A glycine, with no side chain to fill the space above it, lies among the helical leucines of our target, an ArsR family transcriptional regulator from Pseudomonadota. Arginines flank this greasy patch.

The target sequence is: MQTEPQLQEVLHALANRHRLMIIRWLADPKAHFPIQRDGDLTEDGVCVSFITDKTGLSQPTVTTHMQVLAKAGLVIPTRIKNWVYYRLNDAVAEQFLGELGALLRRS

The starting design, a 65-residue minibinder, is: MDEIEEVIEKLFDLLDNIEKPDDEDDYKIVFVELLKLLYPDAPDEELQKLFRKVKKRYKRRRRKD

This is the structural model for those sequences.
């Protein structure tokens, strides 16, 4: 019962091609981003500037996308010095995939 | 019909209720990436083929009245 509203919130956050691609990159950040000067790609996440460069969007636009993803709980922000880094929230991602799979199965 | 095709049909229904499927490229990318998350072992080309097959069927139903 209570899973459908959270599922819809996550689906809404993912219903944009840029946000979906960002999530895919954050699921395997070492395959998509260079080594960072600060912050470990896996443990701390990817700096918003690297995400911005890869999307080709403006940084304010990417920041808005990351805020949407963070509000849904899909990404976890970490501040290191003056920069924000984002990593995938594995627990939320796993829960979403399980709930989506259960909802989409036929009876 | 393949289990994945049935999942794609249900995704069309689910995503139609969410704001903003406003162009075909965005729609395709959303579906394929969600399918990769659900079926990580499936080859990308198979997922894209299945998406195109189901999309044609789904668009036919929607154009019908």
């Amino acid at each position: 019962m209570q899973t459908e509203p959270q599922l819809q919130e996550v689906l809404h956050a993912l219903a944009n091609r840029h946000r979906l691609m960002i999530i895919r990159w954050l699921a395997d950040p070492k395959a998509h981003f260079p080594i960072q000067r600060d912050g470990d790609l896996t443990e701390d996440g990817v700096c918003v500037s690297f995400i911005t460069d890869k999307t080709g969007l403006s940084q304010p636009t990417v920041t808005t996308h990351m805020q949407v993803l963070a509000k849904a709980g899909l990404v976890i922000p970490t501040r290191i010095k003056n920069w924000v880094y984002y990593r995938l929230n594995d627990a939320v991602a796993e829960q979403f995939l399980g709930e989506l799979g259960a909802l989409l199965r036929r009876s | 019909m393949d289990e994945i095709e049935e999942v794609i049909e249900k995704l069309f229904d689910l995503l139609d209720n969410i704001e903003k499927p406003d162009d075909e490229d965005d729609y395709k990318i959303v579906f394929v990436e969600l399918l990769k998350l659900l079926y990580p072992d499936a080859p990308d080309e198979e997922l894209q083929k299945l998406f195109r097959k189901v999309k044609k069927r789904y668009k036919r139903r929607r154009r019908k009245d």

Every structure and binding effect here is computed, with none measured. Each candidate makes substitutions in the incumbent, the best binder so far. The first incumbent is the starting design, which has no dependable modelled position on the target.

Were the binder to take on glutamate 6 to arginine, lysine 10 to arginine and leucine 38 to valine, the predicted result would be essentially no change in binding. The first two sit in helix 1 and the third in helix 2. Neither design docks convincingly, so there are no contacts to compare, and the incumbent stays.

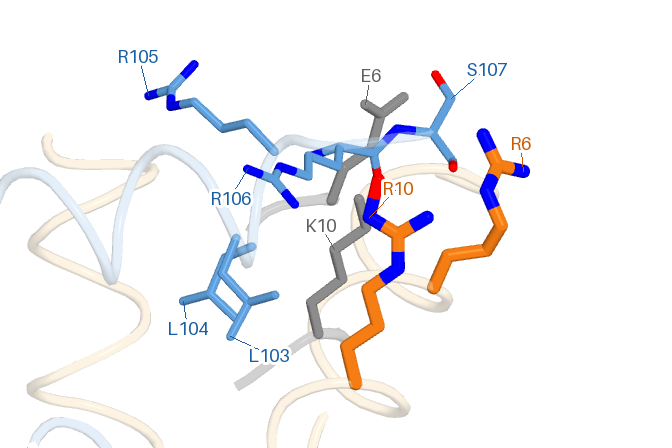
Arg6 and Arg10 of the binder near target Leu104, Arg105 and Arg106, with old side chains gray, new ones orange and target residues blue. Throughout, dashed lines are the polar contacts of just the one model drawn; the text goes by what most predictions agree on, which may be fewer bonds.

For the binder carrying leucine 14 to valine, isoleucine 18 to leucine and glutamate 19 to serine, predicted association is disfavored relative to the incumbent. These span the end of helix 1 and the following loop. Valine branches at its beta carbon and suits a helix less well than leucine, but with neither design reliably placed, contacts cannot explain the loss.

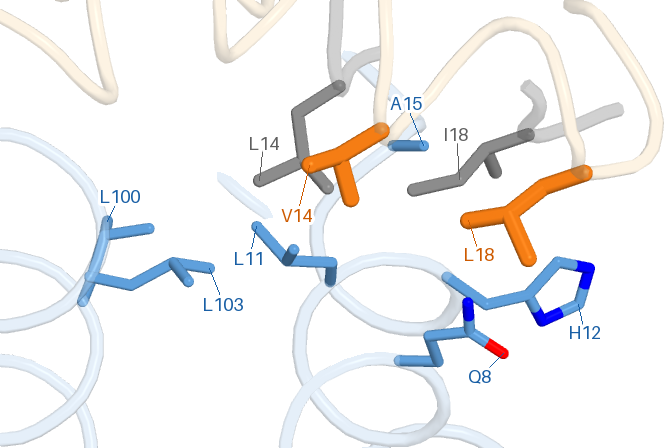
Leucine 14 to valine and isoleucine 18 to leucine, near target Leu11, His12 and Leu103.

If the binder is given valine 7 to alanine and isoleucine 8 to methionine, it is expected to bind better. A credible complex now appears, with binder Ala7 against target Leu104, while Met8 makes no lasting contact. Both substitutions replace beta-branched residues with good helix formers, which may steady helix 1, and alanine may allow a closer approach. This candidate becomes the incumbent.

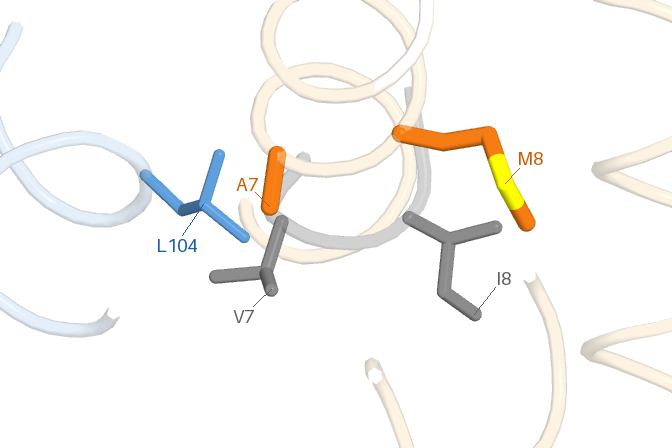
Valine 7 to alanine and isoleucine 8 to methionine, with target Leu104.

The predicted grip of the variant with lysine 10 to aspartate, isoleucine 18 to glutamine and leucine 38 to tryptophan loosens sharply, and its placement becomes uncertain. In the incumbent, Lys10 lies on target Leu104 and hydrogen-bonds to the Arg106 backbone, Ile18 covers target Leu11 and His12, and Leu38 meets target Leu100, Gly101 and Leu104. Lost reach, added polarity and excess bulk, respectively, could each be responsible.

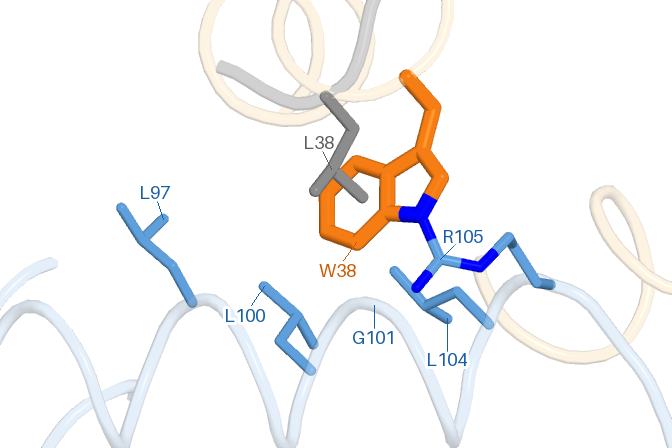
Leucine 38 to tryptophan, beside target Leu100, Gly101 and Leu104.

Let's talk about aspartate 13 to lysine, leucine 14 to alanine and asparagine 17 to aspartate, all in helix 1. Together they leave predicted binding about the same. Position 13 has no stable contact either way, and 17 only brushes target Gln8. Ala14 reduces the leucine's packing on target Leu11 and Leu103 to a graze, so that packing may be dispensable, unless the other substitutions compensate. The incumbent stays.

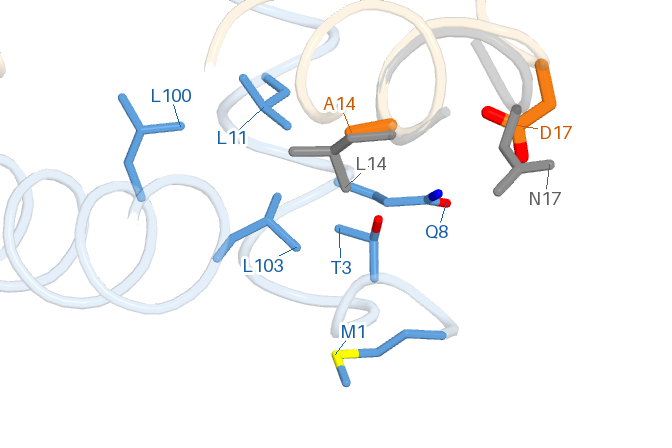
Leucine 14 to alanine and asparagine 17 to aspartate, near target Gln8, Leu11 and Leu103.

Our model suggests that glutamate 3 to alanine, leucine 14 to isoleucine and glutamate 33 to methionine greatly hinder recognition of the target. No trustworthy complex remains. Binder Glu3 only skims target Arg105, but Glu33, in helix 2, rests on target Leu20 and forms a salt bridge with Arg24, which methionine cannot do. Isoleucine also brings beta branching to position 14, so the blame may be shared.

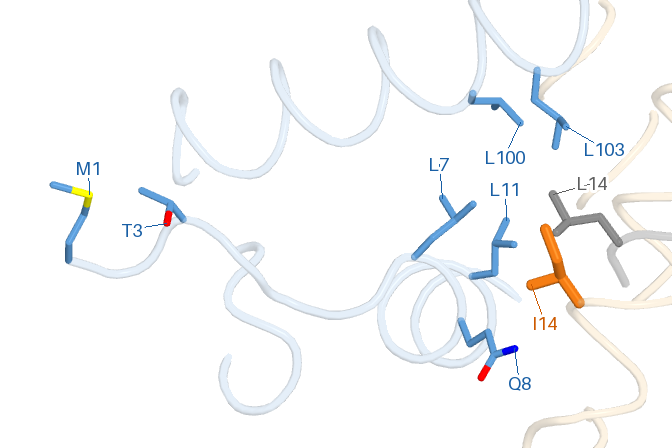
Leucine 14 to isoleucine, near target Leu11, Leu100 and Leu103.

Were the binder to take on leucine 11 to valine, leucine 38 to aspartate and tyrosine 39 to aspartate, the result would be a large predicted loss of binding. The incumbent's Leu11 reaches target Leu104, and its Tyr39, just past helix 2, lies against target Arg105. The candidate has no settled position. Pressing the charge of Asp38 into the target's leucines is probably costly, and the other two substitutions shrink packing surfaces.

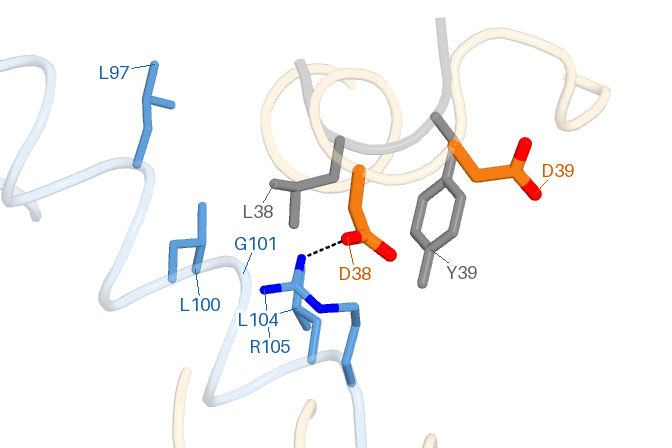
Aspartates replacing leucine 38 and tyrosine 39, near target Leu100, Leu104 and Arg105.

For the binder carrying leucine 14 to isoleucine, leucine 15 to isoleucine and aspartate 26 to glutamate, computed association is less favorable than the incumbent's. Ile14 still meets target Leu11 and Leu103, but Ile15 loses hold of target Leu11. In helix 2, Glu26 trades the salt bridge with target Arg17 for hydrogen bonds to Asn16 and the Arg17 backbone. Adjacent beta-branched residues may also strain helix 1.

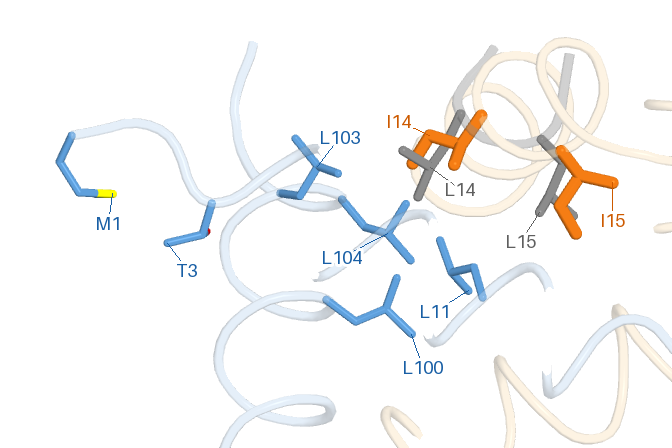
Isoleucines replacing leucines 14 and 15, near target Leu11 and Leu103.

If the binder is given lysine 10 to arginine, proline 21 to isoleucine and leucine 38 to valine, it is predicted to bind better. Arg10 lies along target Leu104 and Arg106 and hydrogen-bonds to the Leu104 backbone. In the loop, Ile21 packs against target Ala15, which proline only grazed. Val38 keeps target Leu100 and Gly101 while exchanging Leu104 for Arg105. The substitutions at 10 and 38 brought no gain in the first candidate, so Ile21 or the now-docked background may matter. This is the new incumbent.

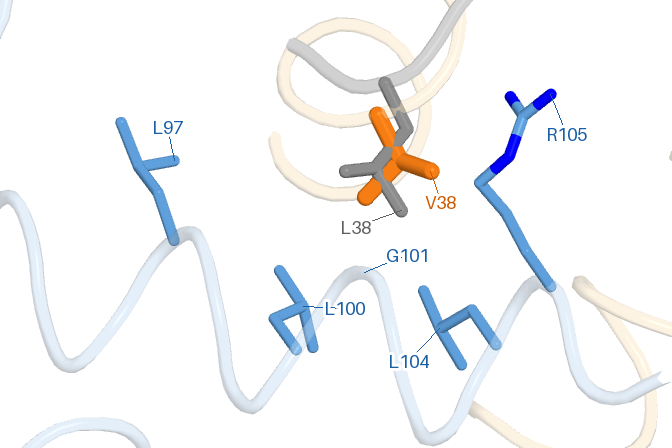
Leucine 38 to valine, beside target Leu100, Gly101 and Arg105.

The modelled grip of the variant with leucine 11 to tryptophan, isoleucine 18 to leucine and aspartate 26 to asparagine loosens greatly, leaving no reliable docking. Binder Leu11 only brushes target Leu104 in the incumbent, yet tryptophan may be too big there. Leu18 reshapes a residue resting on target His12 and Ala15, and Asn26 lacks the charge that pairs with target Arg17.

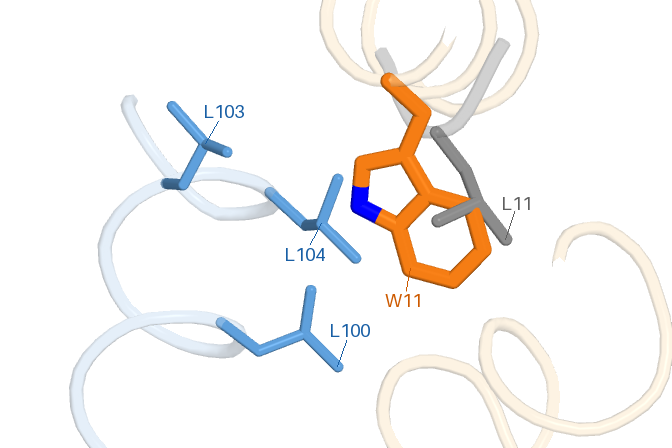
Leucine 11 to tryptophan, near target Leu100, Leu103 and Leu104.

Let's talk about isoleucine 18 to leucine, leucine 37 to tryptophan and valine 38 to tryptophan. They badly hurt predicted binding. Leu37 meets only target Leu97, whereas Trp37 also spreads over Leu14, Leu20, Ile23 and Phe96. Trp38 reaches from target Leu97 to Leu104, and Leu18 shifts from target Ala15 to Leu11. However, binder Tyr39 loses target Arg105. More contact need not mean better fit: the large rings may displace the end of helix 2.

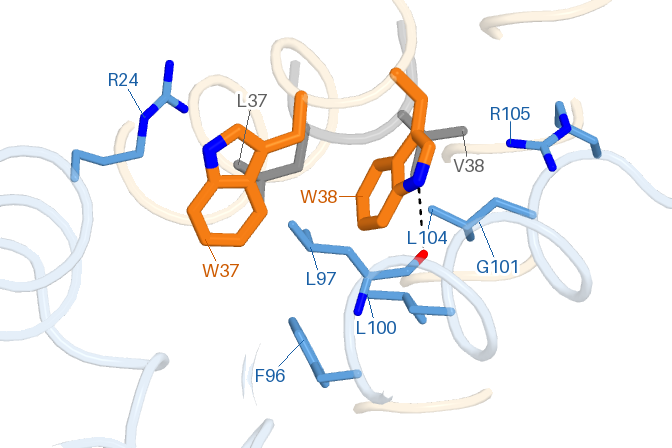
Tryptophans replacing leucine 37 and valine 38, near target Phe96, Leu97 and Leu100.

Our model suggests that aspartate 26 to glutamate and glutamate 33 to glutamine scarcely affect recognition. The salt bridges give way to hydrogen bonds, from Glu26 to target Asn16 and the Arg17 backbone, and from Gln33 to target Arg24. Binder Ile18 also gains target Gln8. A polar partner of suitable reach seems able to stand in for a charge pair, and the earlier loss involving Glu26 looks more like the isoleucines' doing. The incumbent stays.

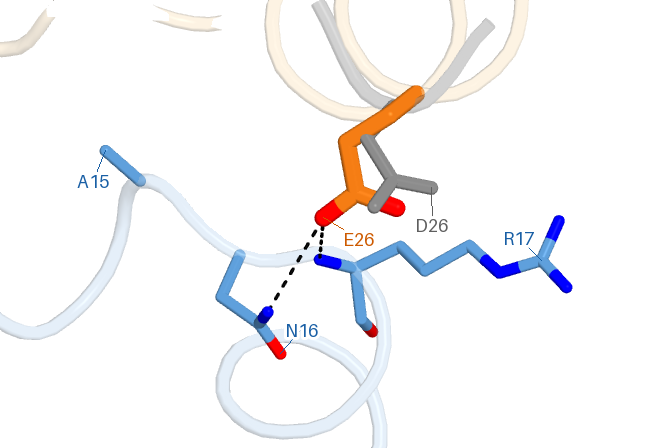
Aspartate 26 to glutamate, beside target Asn16 and Arg17.

Were the binder to take on alanine 7 to leucine, valine 30 to proline and valine 38 to alanine, the computed result would be a severe loss of binding, with no clear placement. The incumbent's Val30 nestles against target Ala15, Asn16 and Leu20, and proline there probably distorts helix 2. Leu7 may crowd target Leu104, while Ala38 may underfill the space over Gly101.

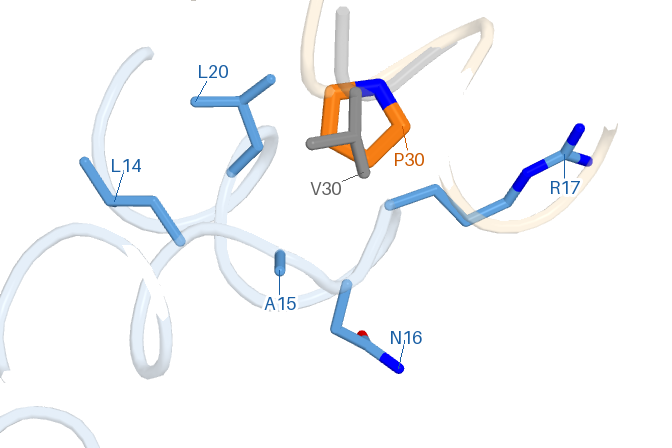
Valine 30 to proline, near target Ala15, Asn16 and Leu20.

For the binder carrying isoleucine 21 to alanine, glutamate 33 to serine and leucine 37 to glutamate, predicted association falls below the incumbent's. Ala21 lets go of target Ala15, and Ser33 hardly reaches target Arg24. Glu37 takes over that salt bridge but abandons target Leu97. Binder Leu34 gains target Phe96 and Leu100, while Val30 loses Leu20. The relocated charge pair apparently cannot repay the losses.

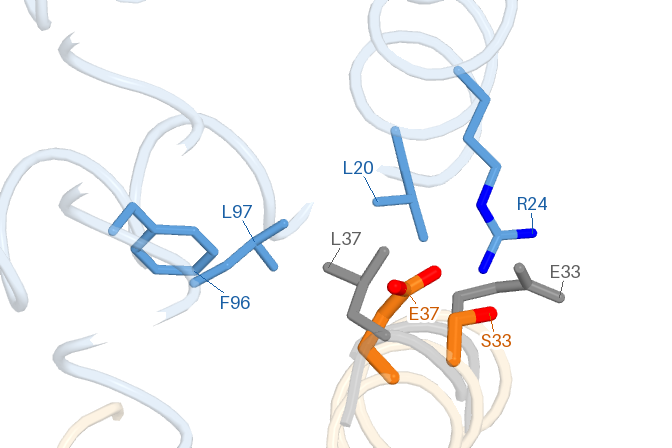
Glutamate 33 to serine and leucine 37 to glutamate, near target Leu20, Arg24 and Leu97.

If the binder is given glutamate 3 to isoleucine, glutamate 33 to aspartate and tyrosine 39 to valine, it is expected to bind far worse. Its docking is no longer dependable. The incumbent holds target Arg105 with a Glu3 salt bridge and Tyr39 packing, and both side chains are replaced. Asp33 keeps its charge but may be too short for target Arg24.

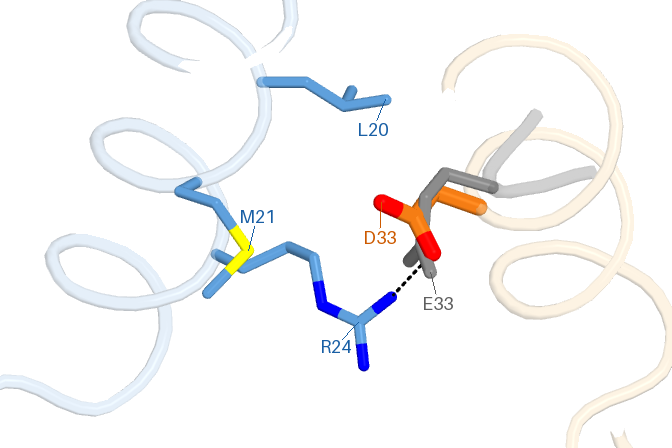
Glutamate 33 to aspartate, near target Leu20, Met21 and Arg24.

The predicted grip of the variant with isoleucine 18 to methionine, isoleucine 29 to glutamine and leucine 37 to isoleucine loosens. Met18 still meets target His12 and Ala15, Gln29 still lies on target Arg17, and Ile37 adds target Leu100 to Leu97. These contacts do not explain the decline.

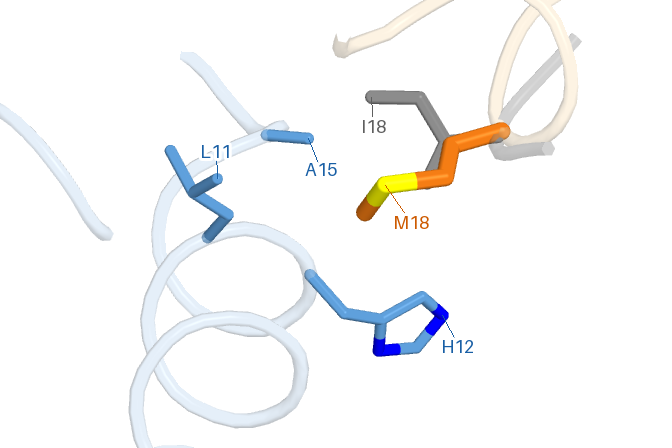
Isoleucine 18 to methionine, beside target Leu11, His12 and Ala15.

Let's talk about methionine 1 to proline, phenylalanine 31 to threonine and tyrosine 39 to phenylalanine. They help predicted binding. Positions 1 and 31 have no persistent target contact before or after. Phe39 lies on target Arg105 as tyrosine did, so the hydroxyl seems unnecessary. Elsewhere, binder Glu19 gains target His12, and Leu34 gains target Phe96 and Leu100, perhaps through a subtle reseating that cannot be assigned to one substitution. The candidate is kept.

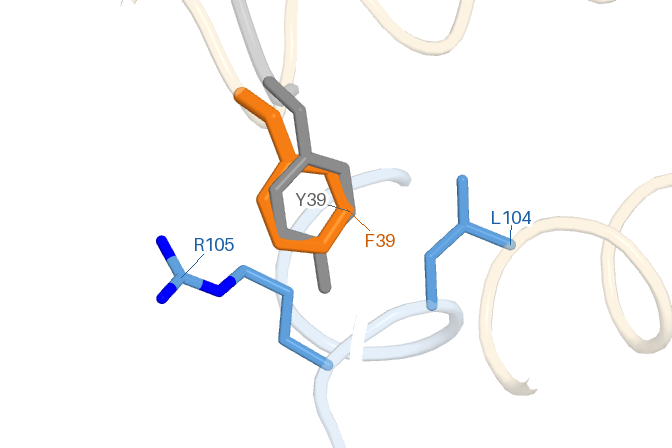
Tyrosine 39 to phenylalanine, near target Leu104 and Arg105.

This last incumbent is the best design overall, with a confidently modelled interface and far better predicted binding than the start. It carries Pro1, Ala7, Met8, Arg10, Ile21, Thr31, Val38 and Phe39.

Its sequence is: PDEIEEAMERLFDLLDNIEKIDDEDDYKIVTVELLKLVFPDAPDEELQKLFRKVKKRYKRRRRKD

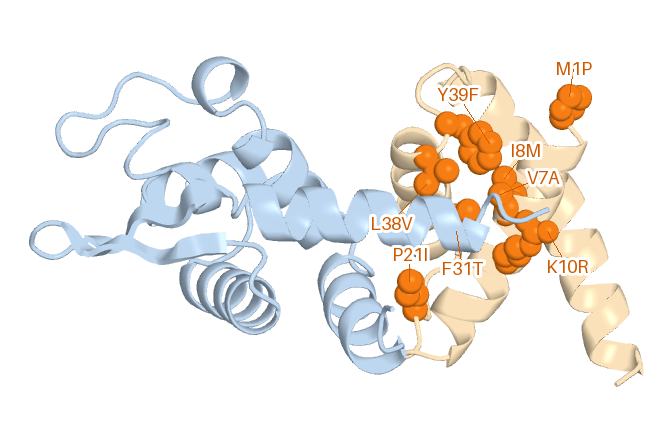
The whole final complex, with the target pale blue, the binder pale orange and side chains that differ from the start as orange spheres.

The predictions favor a closely fitted nonpolar face with polar partners at its rim, though grouped substitutions make each preference an inference. In binder helix 1, they favor alanine at 7 and leucine at 11 against target Leu104, arginine at 10 reaching the nearby backbone, and leucines at 14 and 15 on target Leu11, with alanine tolerable at 14. In the loop, isoleucines at 18 and 21 cover target His12 and Ala15. In helix 2, Val30 and Leu34 meet target Leu20, Phe96 and Leu100 between them, and a mid-sized aliphatic residue at 38 sits over Gly101.

At the rim, the predictions favor an acid at binder position 26 for target Arg17, glutamate or glutamine at 33 for Arg24, and glutamate at 3 with an aromatic ring at 39 for Arg105. They disfavor tryptophan at 11, 37 or 38, charge at 38, beta branching at 14 and 15, proline at 30, short side chains at 33, and replacing Ile18 or Leu37.